Engineer: The target is a tail protein from a viral metagenome, with this sequence: MVCTTITVTEPPVDVTVVQAGFARSSLGVRTYLNSDCQVPYLDINNTKEAVMVGIAFSNRLFLSKTVRVTASFTRPDGSVAALSGNATFIGPDIVGGETVYLEGIQNYQIGTYSGLTATAATV

The starting design is a 93-residue minibinder: SPSWTVLIMVDERGDRVRISLRLESPAGRVRDLSIELPALGKRASEIVDDFERGIRARYGREISEREMLVTLAALPQVRKNLIVLLGLDPDDD

Where does it sit?

Analyst: Its first strand pairs with the target's N-terminal stretch through backbone hydrogen bonds to target V2, T4, I6 and V8. Its second helix covers those side chains and reaches a hydrophobic patch at target L63, I90 and P92. All structures and binding outcomes here come from computation, not experiment.

Engineer: Trial 1 is T5K+V10L+Q77M+L85D. On the binder's first strand, T5 grazes target T5 and I6, and V10 pairs with target V2. On its second helix, Q77 meets target T4 and I6, and L85 covers target M1 and V2. In which direction does this push binding?

Analyst: Downward, by prediction, so the starting design remains the baseline. No reliable pose emerges. Putting a charged aspartate against hydrophobic side chains could be costly, but any of the four substitutions may contribute.

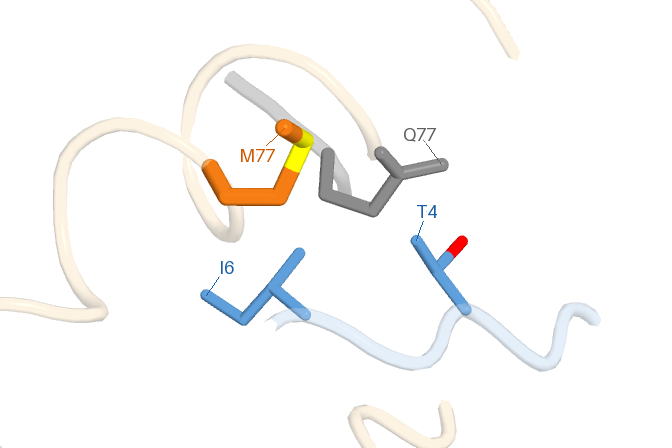
Q77M beside target T4 and I6, with the old side chain gray, the new one orange and target residues blue. Only one of the repeated predictions is pictured each time, with dashes for its possible hydrogen bonds; some don't hold up in repeat predictions, and the text doesn't count them.

Engineer: Trial 2 is V6A+V10A+E65S+R79K. The binder's two valines pair with and rest against target I6 and V2, respectively. In its second helix, E65 touches target P92, while R79 has no steady partner. Is this likely to strengthen binding?

Analyst: Yes, it is predicted to, and this becomes the baseline. Both alanines keep their backbone hydrogen bonds, although A10 loses its packing and S65 only skims the target. Binder M68 gains target P92, and binder L69 gains target L61 and F62. Smaller side chains may let the helix settle differently, though this trial isolates none of them.

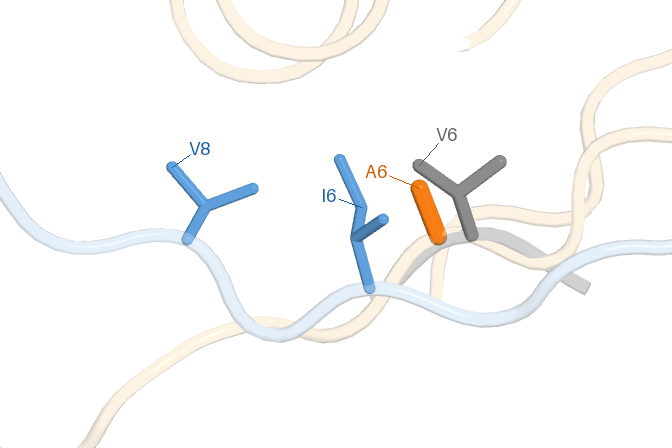
V6A with target I6 and V8.

Engineer: Trial 3, A6V, restores valine where alanine pairs with and touches target I6. Does the binder hold on more or less avidly?

Analyst: Less avidly, the prediction says. Valine makes the same contacts, so they don't explain it. Its branched side chain may be too bulky here, which suggests V6A contributes to the earlier gain.

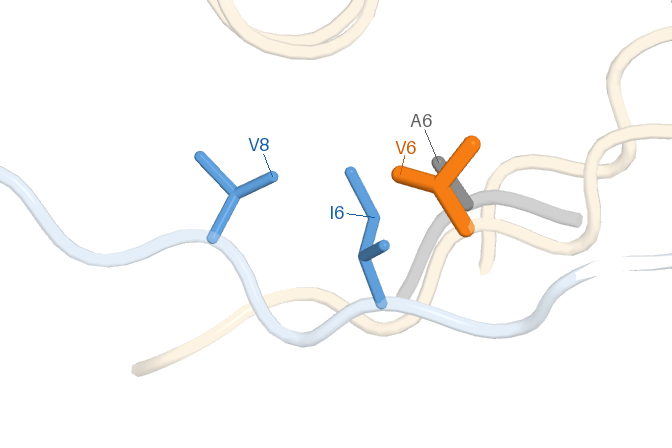
A6V with target I6 and V8.

Engineer: Trial 4 is T71V, at a second-helix position with no lasting target contact. Which way does binding move?

Analyst: Predicted binding goes down. Valine trades a hydroxyl for a methyl and likewise stays off the target, so the contacts offer no reason.

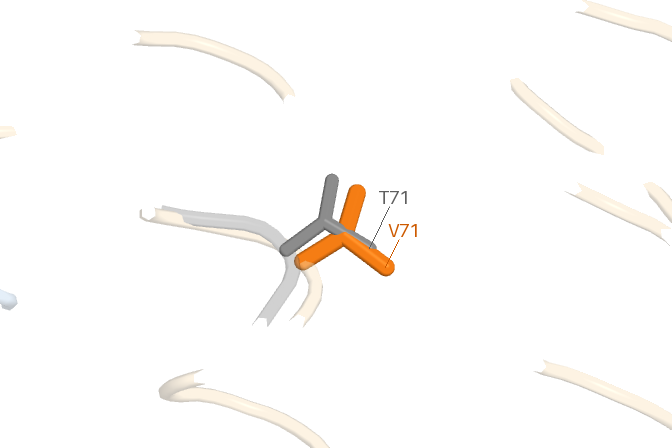
T71V, with no target residue near enough to draw.

Engineer: Trial 5 is V70K, where the second helix rests on target V8. Is stronger binding likely?

Analyst: No, it is predicted to be far weaker, and the binder cannot be placed with confidence. Lysine probably brings an uncompensated charge into a hydrophobic contact.

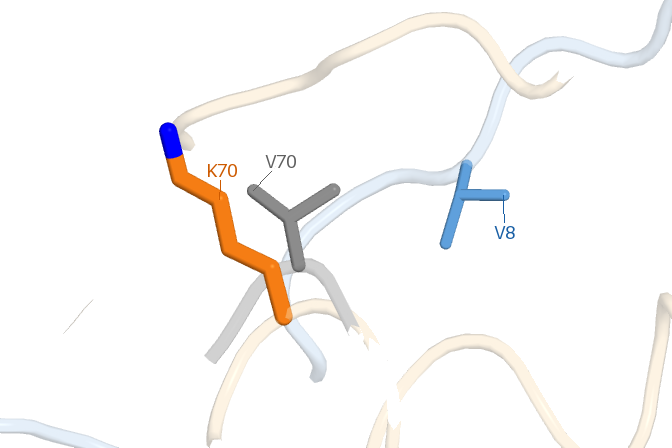
V70K with target V8.

Engineer: Trial 6 is D11F. This first-strand aspartate lies against target M1. Is binding more or less avid afterward?

Analyst: Much less avid, as modelled, with no dependable pose. Phenylalanine might seem a natural partner for methionine, but this position may need something smaller or more polar.

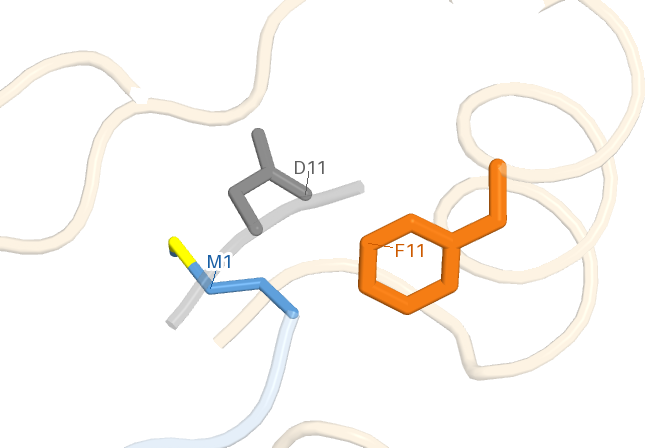
D11F laid onto the baseline's pose, beside target M1.

Engineer: Trial 7 is I8M. Binder I8 shares backbone hydrogen bonding with target T4 and presses against target I6. Where does this push binding?

Analyst: Sharply downward in the prediction, leaving the docking uncertain. Both residues are hydrophobic, so shape may be what counts: isoleucine branches next to the backbone and suits strands, whereas methionine is flexible.

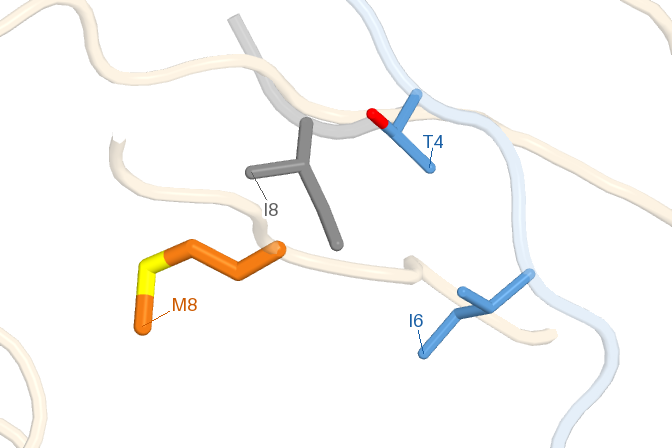
I8M laid onto the baseline's pose, beside target T4 and I6.

Engineer: Trial 8 is G54A+E62S, in the binder's first helix and a loop, respectively. Neither residue steadily contacts the target. Is the pair likely to strengthen binding?

Analyst: Yes, that is the prediction, and both carry into the baseline. The new residues make no steady contact either. Alanine favors helices more than glycine does and may steady the fold, but its effect can't be separated from the serine's.

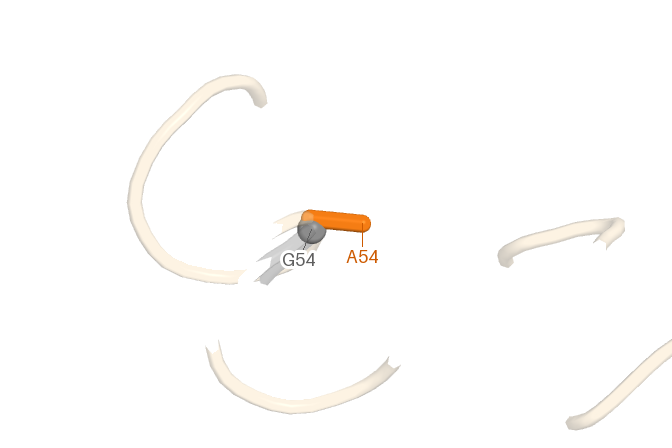
G54A, with no target residue close enough to show.

Engineer: Trial 9 is T5I+A10F+D11E+R66S. Binder T5 brushes target I6 and T7, A10 pairs with target V2, and D11 touches target M1. In the second helix, R66 forms a salt bridge with target E10 and leans on target L63. More avid or less?

Analyst: Far less, by computation, with no trustworthy arrangement. Serine cannot supply the salt bridge, and phenylalanine may crowd the paired strands; either could matter.

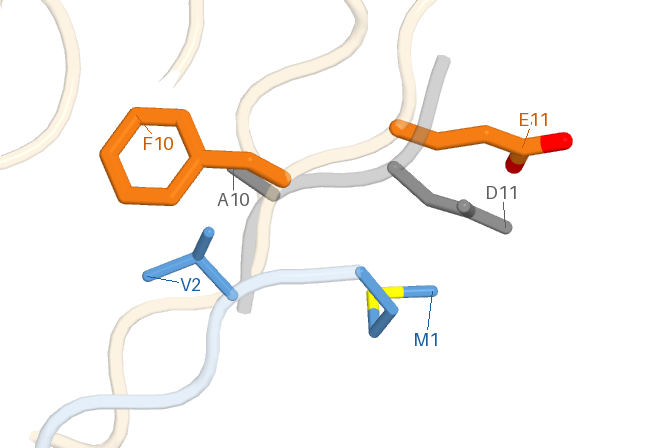
A10F+D11E with target M1 and V2.

Engineer: Trial 10 is S3L+D11N+E52D+L69F. Binder loop residue S3 skims target T7, V8 and T9, and D11 meets target M1. First-helix E52 forms a salt bridge with target R60, while second-helix L69 nestles among target E10, L61, F62, L63 and P92. Which direction does binding take?

Analyst: Steeply downward, as predicted. Binder L3 settles on target T7 and T9, and N11 keeps target M1, but the shorter D52 loses the salt bridge. Binder F69 holds only target V8 and L61, and A73 loses target L61. The broken bridge and rearranged packing are both plausible causes.

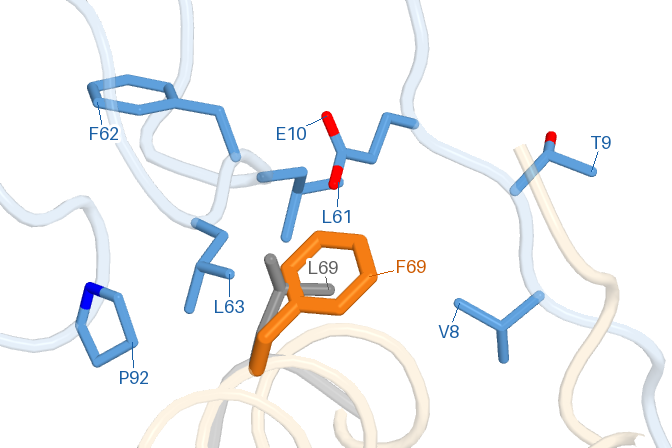
L69F with target V8, T9, E10, L61, F62, L63 and P92.

Engineer: Trial 11 is A6R+L7F, on the first strand. Binder A6 pairs with target I6, and L7 lightly touches target C3, T4 and T5. Should binding strengthen?

Analyst: No, a large loss is expected, and no clear pose appears. Arginine may overfill a spot where even valine fares worse than alanine, though L7F could contribute.

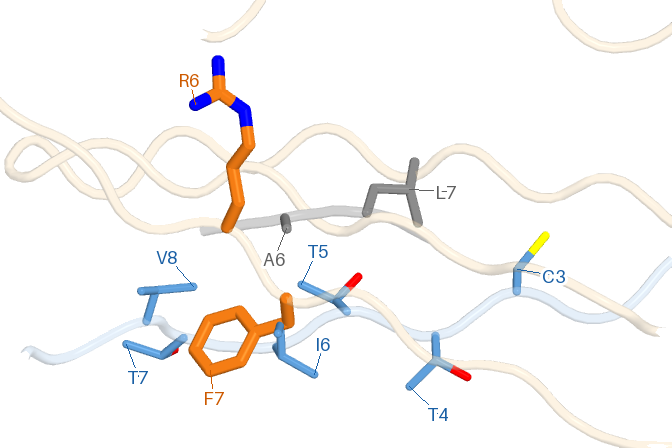
A6R+L7F laid onto the baseline's pose, along target C3 through V8.

Engineer: Trial 12 is S65F. This second-helix serine only grazes target L63, I90 and P92. Does the design bind more or less avidly?

Analyst: Much less avidly, in the model, and its placement is unresolved. Despite the hydrophobic neighbors, there may be no room for a ring.

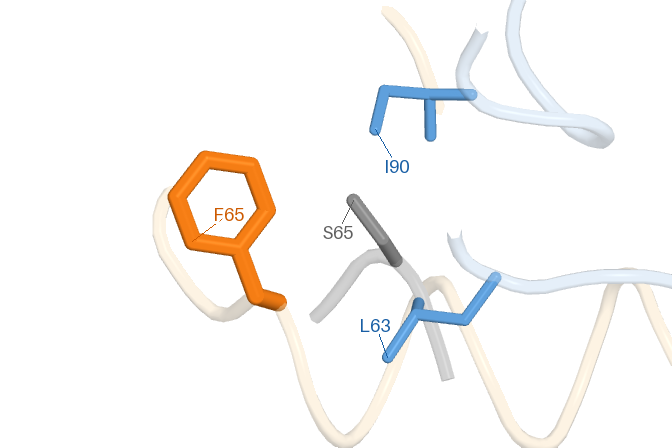
S65F laid onto the baseline's pose, beside target L63 and I90.

Engineer: Trial 13 is A6V+M9S+A10L+S65E. Binder A6 and A10 pair with target I6 and V2, M9 rests on target C3, and S65 skims the patch around target I90. Which way is binding pushed?

Analyst: Far downward, the prediction indicates, without a convincing pose. Three small residues grow while the partner of target C3 shrinks, so crowding and lost packing may combine. Only A6V has its own trial showing a cost.

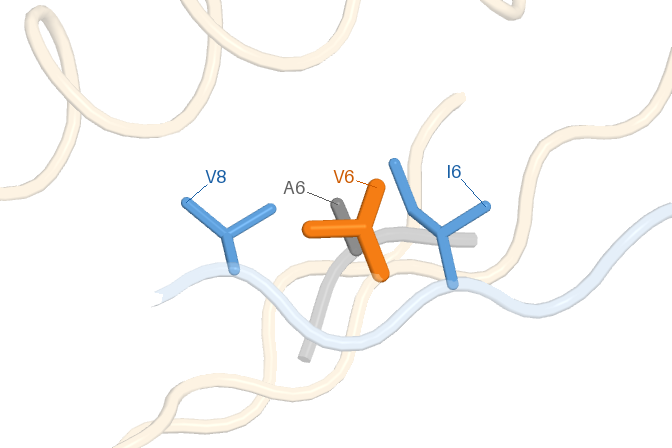
A6V with target I6 and V8.

Engineer: Trial 14 is E24R, on the binder's second strand, with no steady target partner. Is it likely to strengthen binding?

Analyst: Yes, predicted binding improves, and E24R joins the baseline. Arginine has no steady partner either, so contacts don't account for it. The charge reversal might act within the binder or through longer-range electrostatics.

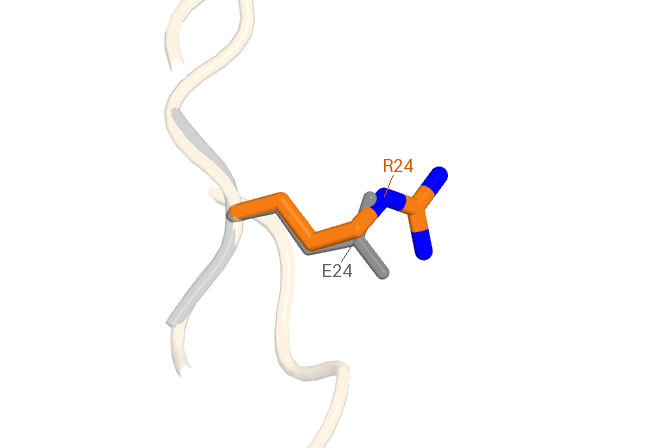
E24R, with no target residue within drawing range.

Engineer: Trial 15 is L75G, where the second helix just brushes target R60. Is binding more or less avid?

Analyst: Far less avid, as computed. Glycine makes no lasting contact, and binder L72 loses its packing against target R60. Glycine's flexibility may loosen the helix, or leucine's shape may support its neighbors.

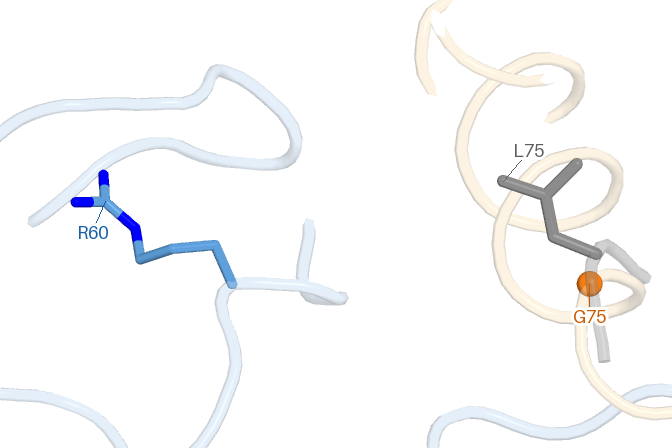
L75G with target R60.

Engineer: Trial 16, S3T+L75F, changes that same leucine and the loop serine grazing target T7 and V8. In which direction does binding go?

Analyst: Strongly downward, by prediction. Binder T3 lies against target T7 and T9, and L69 picks up target E10 and P92, while F75 has no steady contact. The contacts don't explain so large a loss. Alongside L75G, it hints that leucine fits best here, though S3T is not ruled out.

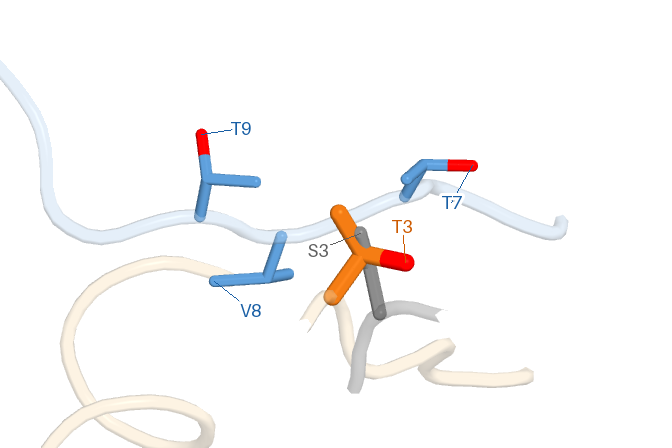
S3T with target T7, V8 and T9.

Engineer: Trial 17 is I8L+L72R. Binder I8 pairs with target T4 and touches target I6; second-helix L72 lies against target R60 and P92. Is a gain likely?

Analyst: No, modelled binding is much weaker, with no settled pose. The new arginine could repel target R60, and leucine, like methionine, lacks isoleucine's branch next to the backbone. Their shares are unknown.

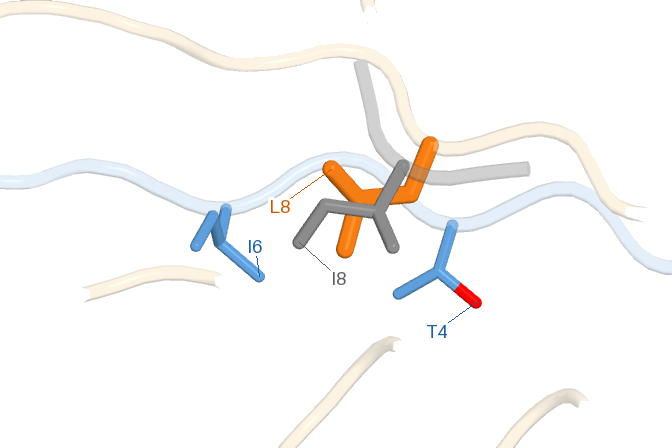
I8L with target T4 and I6.

Engineer: Trial 18 is T5W+M9L+L72W+V84M. Binder T5 skims target T5, I6 and T7, and M9 meets target C3. On the second helix, L72 touches target R60 and P92, and V84 covers target V2. More avid or less?

Analyst: Far less is expected, and the binding geometry is uncertain. Two tryptophans and a longer residue at 84 may add more bulk than the interface accepts, but no single cause is isolated.

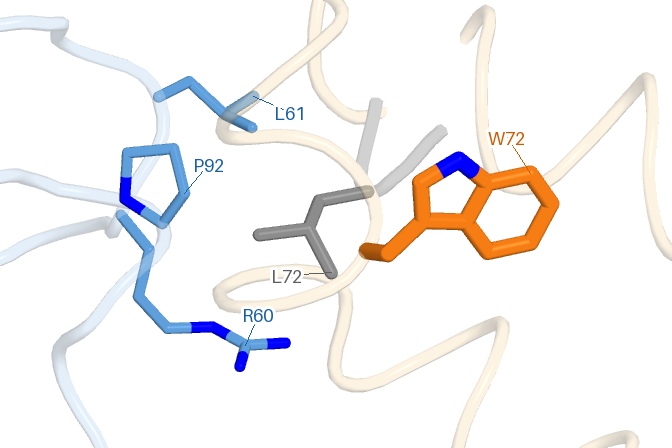
L72W laid onto the baseline's pose, beside target R60, L61 and P92.

Engineer: Trial 19 is T5R alone, replacing the binder threonine that brushes target T5, I6 and T7. Where does it push binding?

Analyst: A long way down, in the prediction. Arginine gains a hydrogen bond to target T7, but binder A73 loses target V8. The long side chain may shift the binder at the expense of hydrophobic packing.

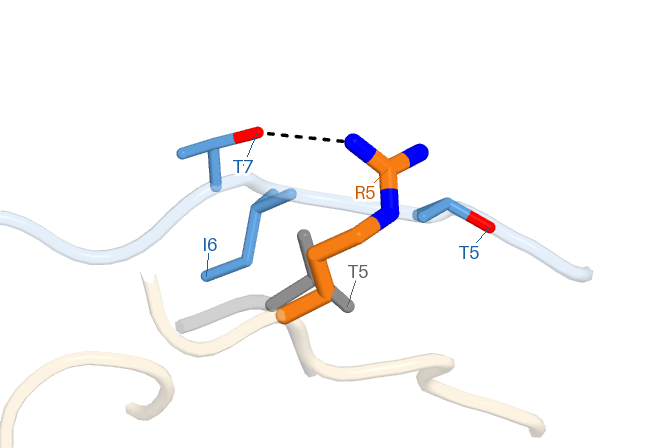
Binder T5R with target T5, I6 and T7.

Engineer: Which design comes out best overall?

Analyst: The one from trial 14, carrying V6A+V10A+E24R+G54A+E62S+E65S+R79K and predicted to bind far better than the start. Its sequence is: SPSWTALIMADERGDRVRISLRLRSPAGRVRDLSIELPALGKRASEIVDDFERAIRARYGRSISSREMLVTLAALPQVKKNLIVLLGLDPDDD

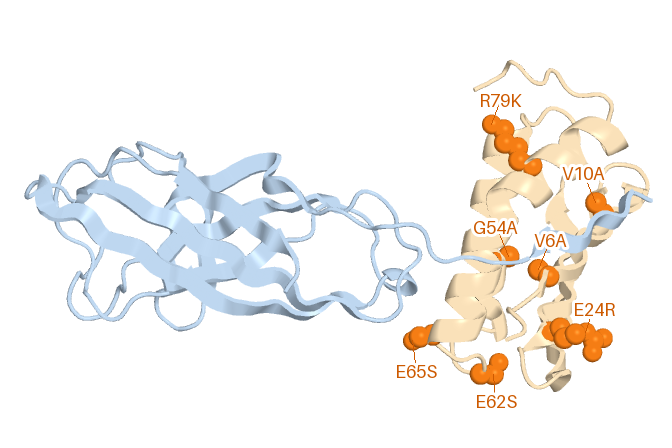
The whole final complex, with the target pale blue, the binder pale orange and side chains that differ from the start as orange spheres.

Engineer: What does this target want from a binder?

Analyst: The predictions favor backbone pairing of binder W4, A6, I8 and A10 with target V8, I6, T4 and V2. They prefer alanine at binder position 6 and isoleucine at 8, with M9 against target C3 and D11 against target M1. Small residues also appear to suit binder positions 10 and 65, though the evidence at 10 comes only from combined substitutions.

Beside that strand, they favor a largely hydrophobic helix face: binder L69 on target L61, F62 and L63, binder V70 and A73 on target V8, binder M68 and L72 on target P92, and binder V84 and L85 on target V2. Polar binder Q77 and N81 meet target T4, while binder E52 and R66 form salt bridges with target R60 and E10.

They disfavor lysine at binder position 70, arginine at 5, phenylalanine at 11 or 65, and replacing L75. Added bulk at the interface repeatedly accompanies weaker predicted binding, whereas substitutions away from it can move the prediction either way.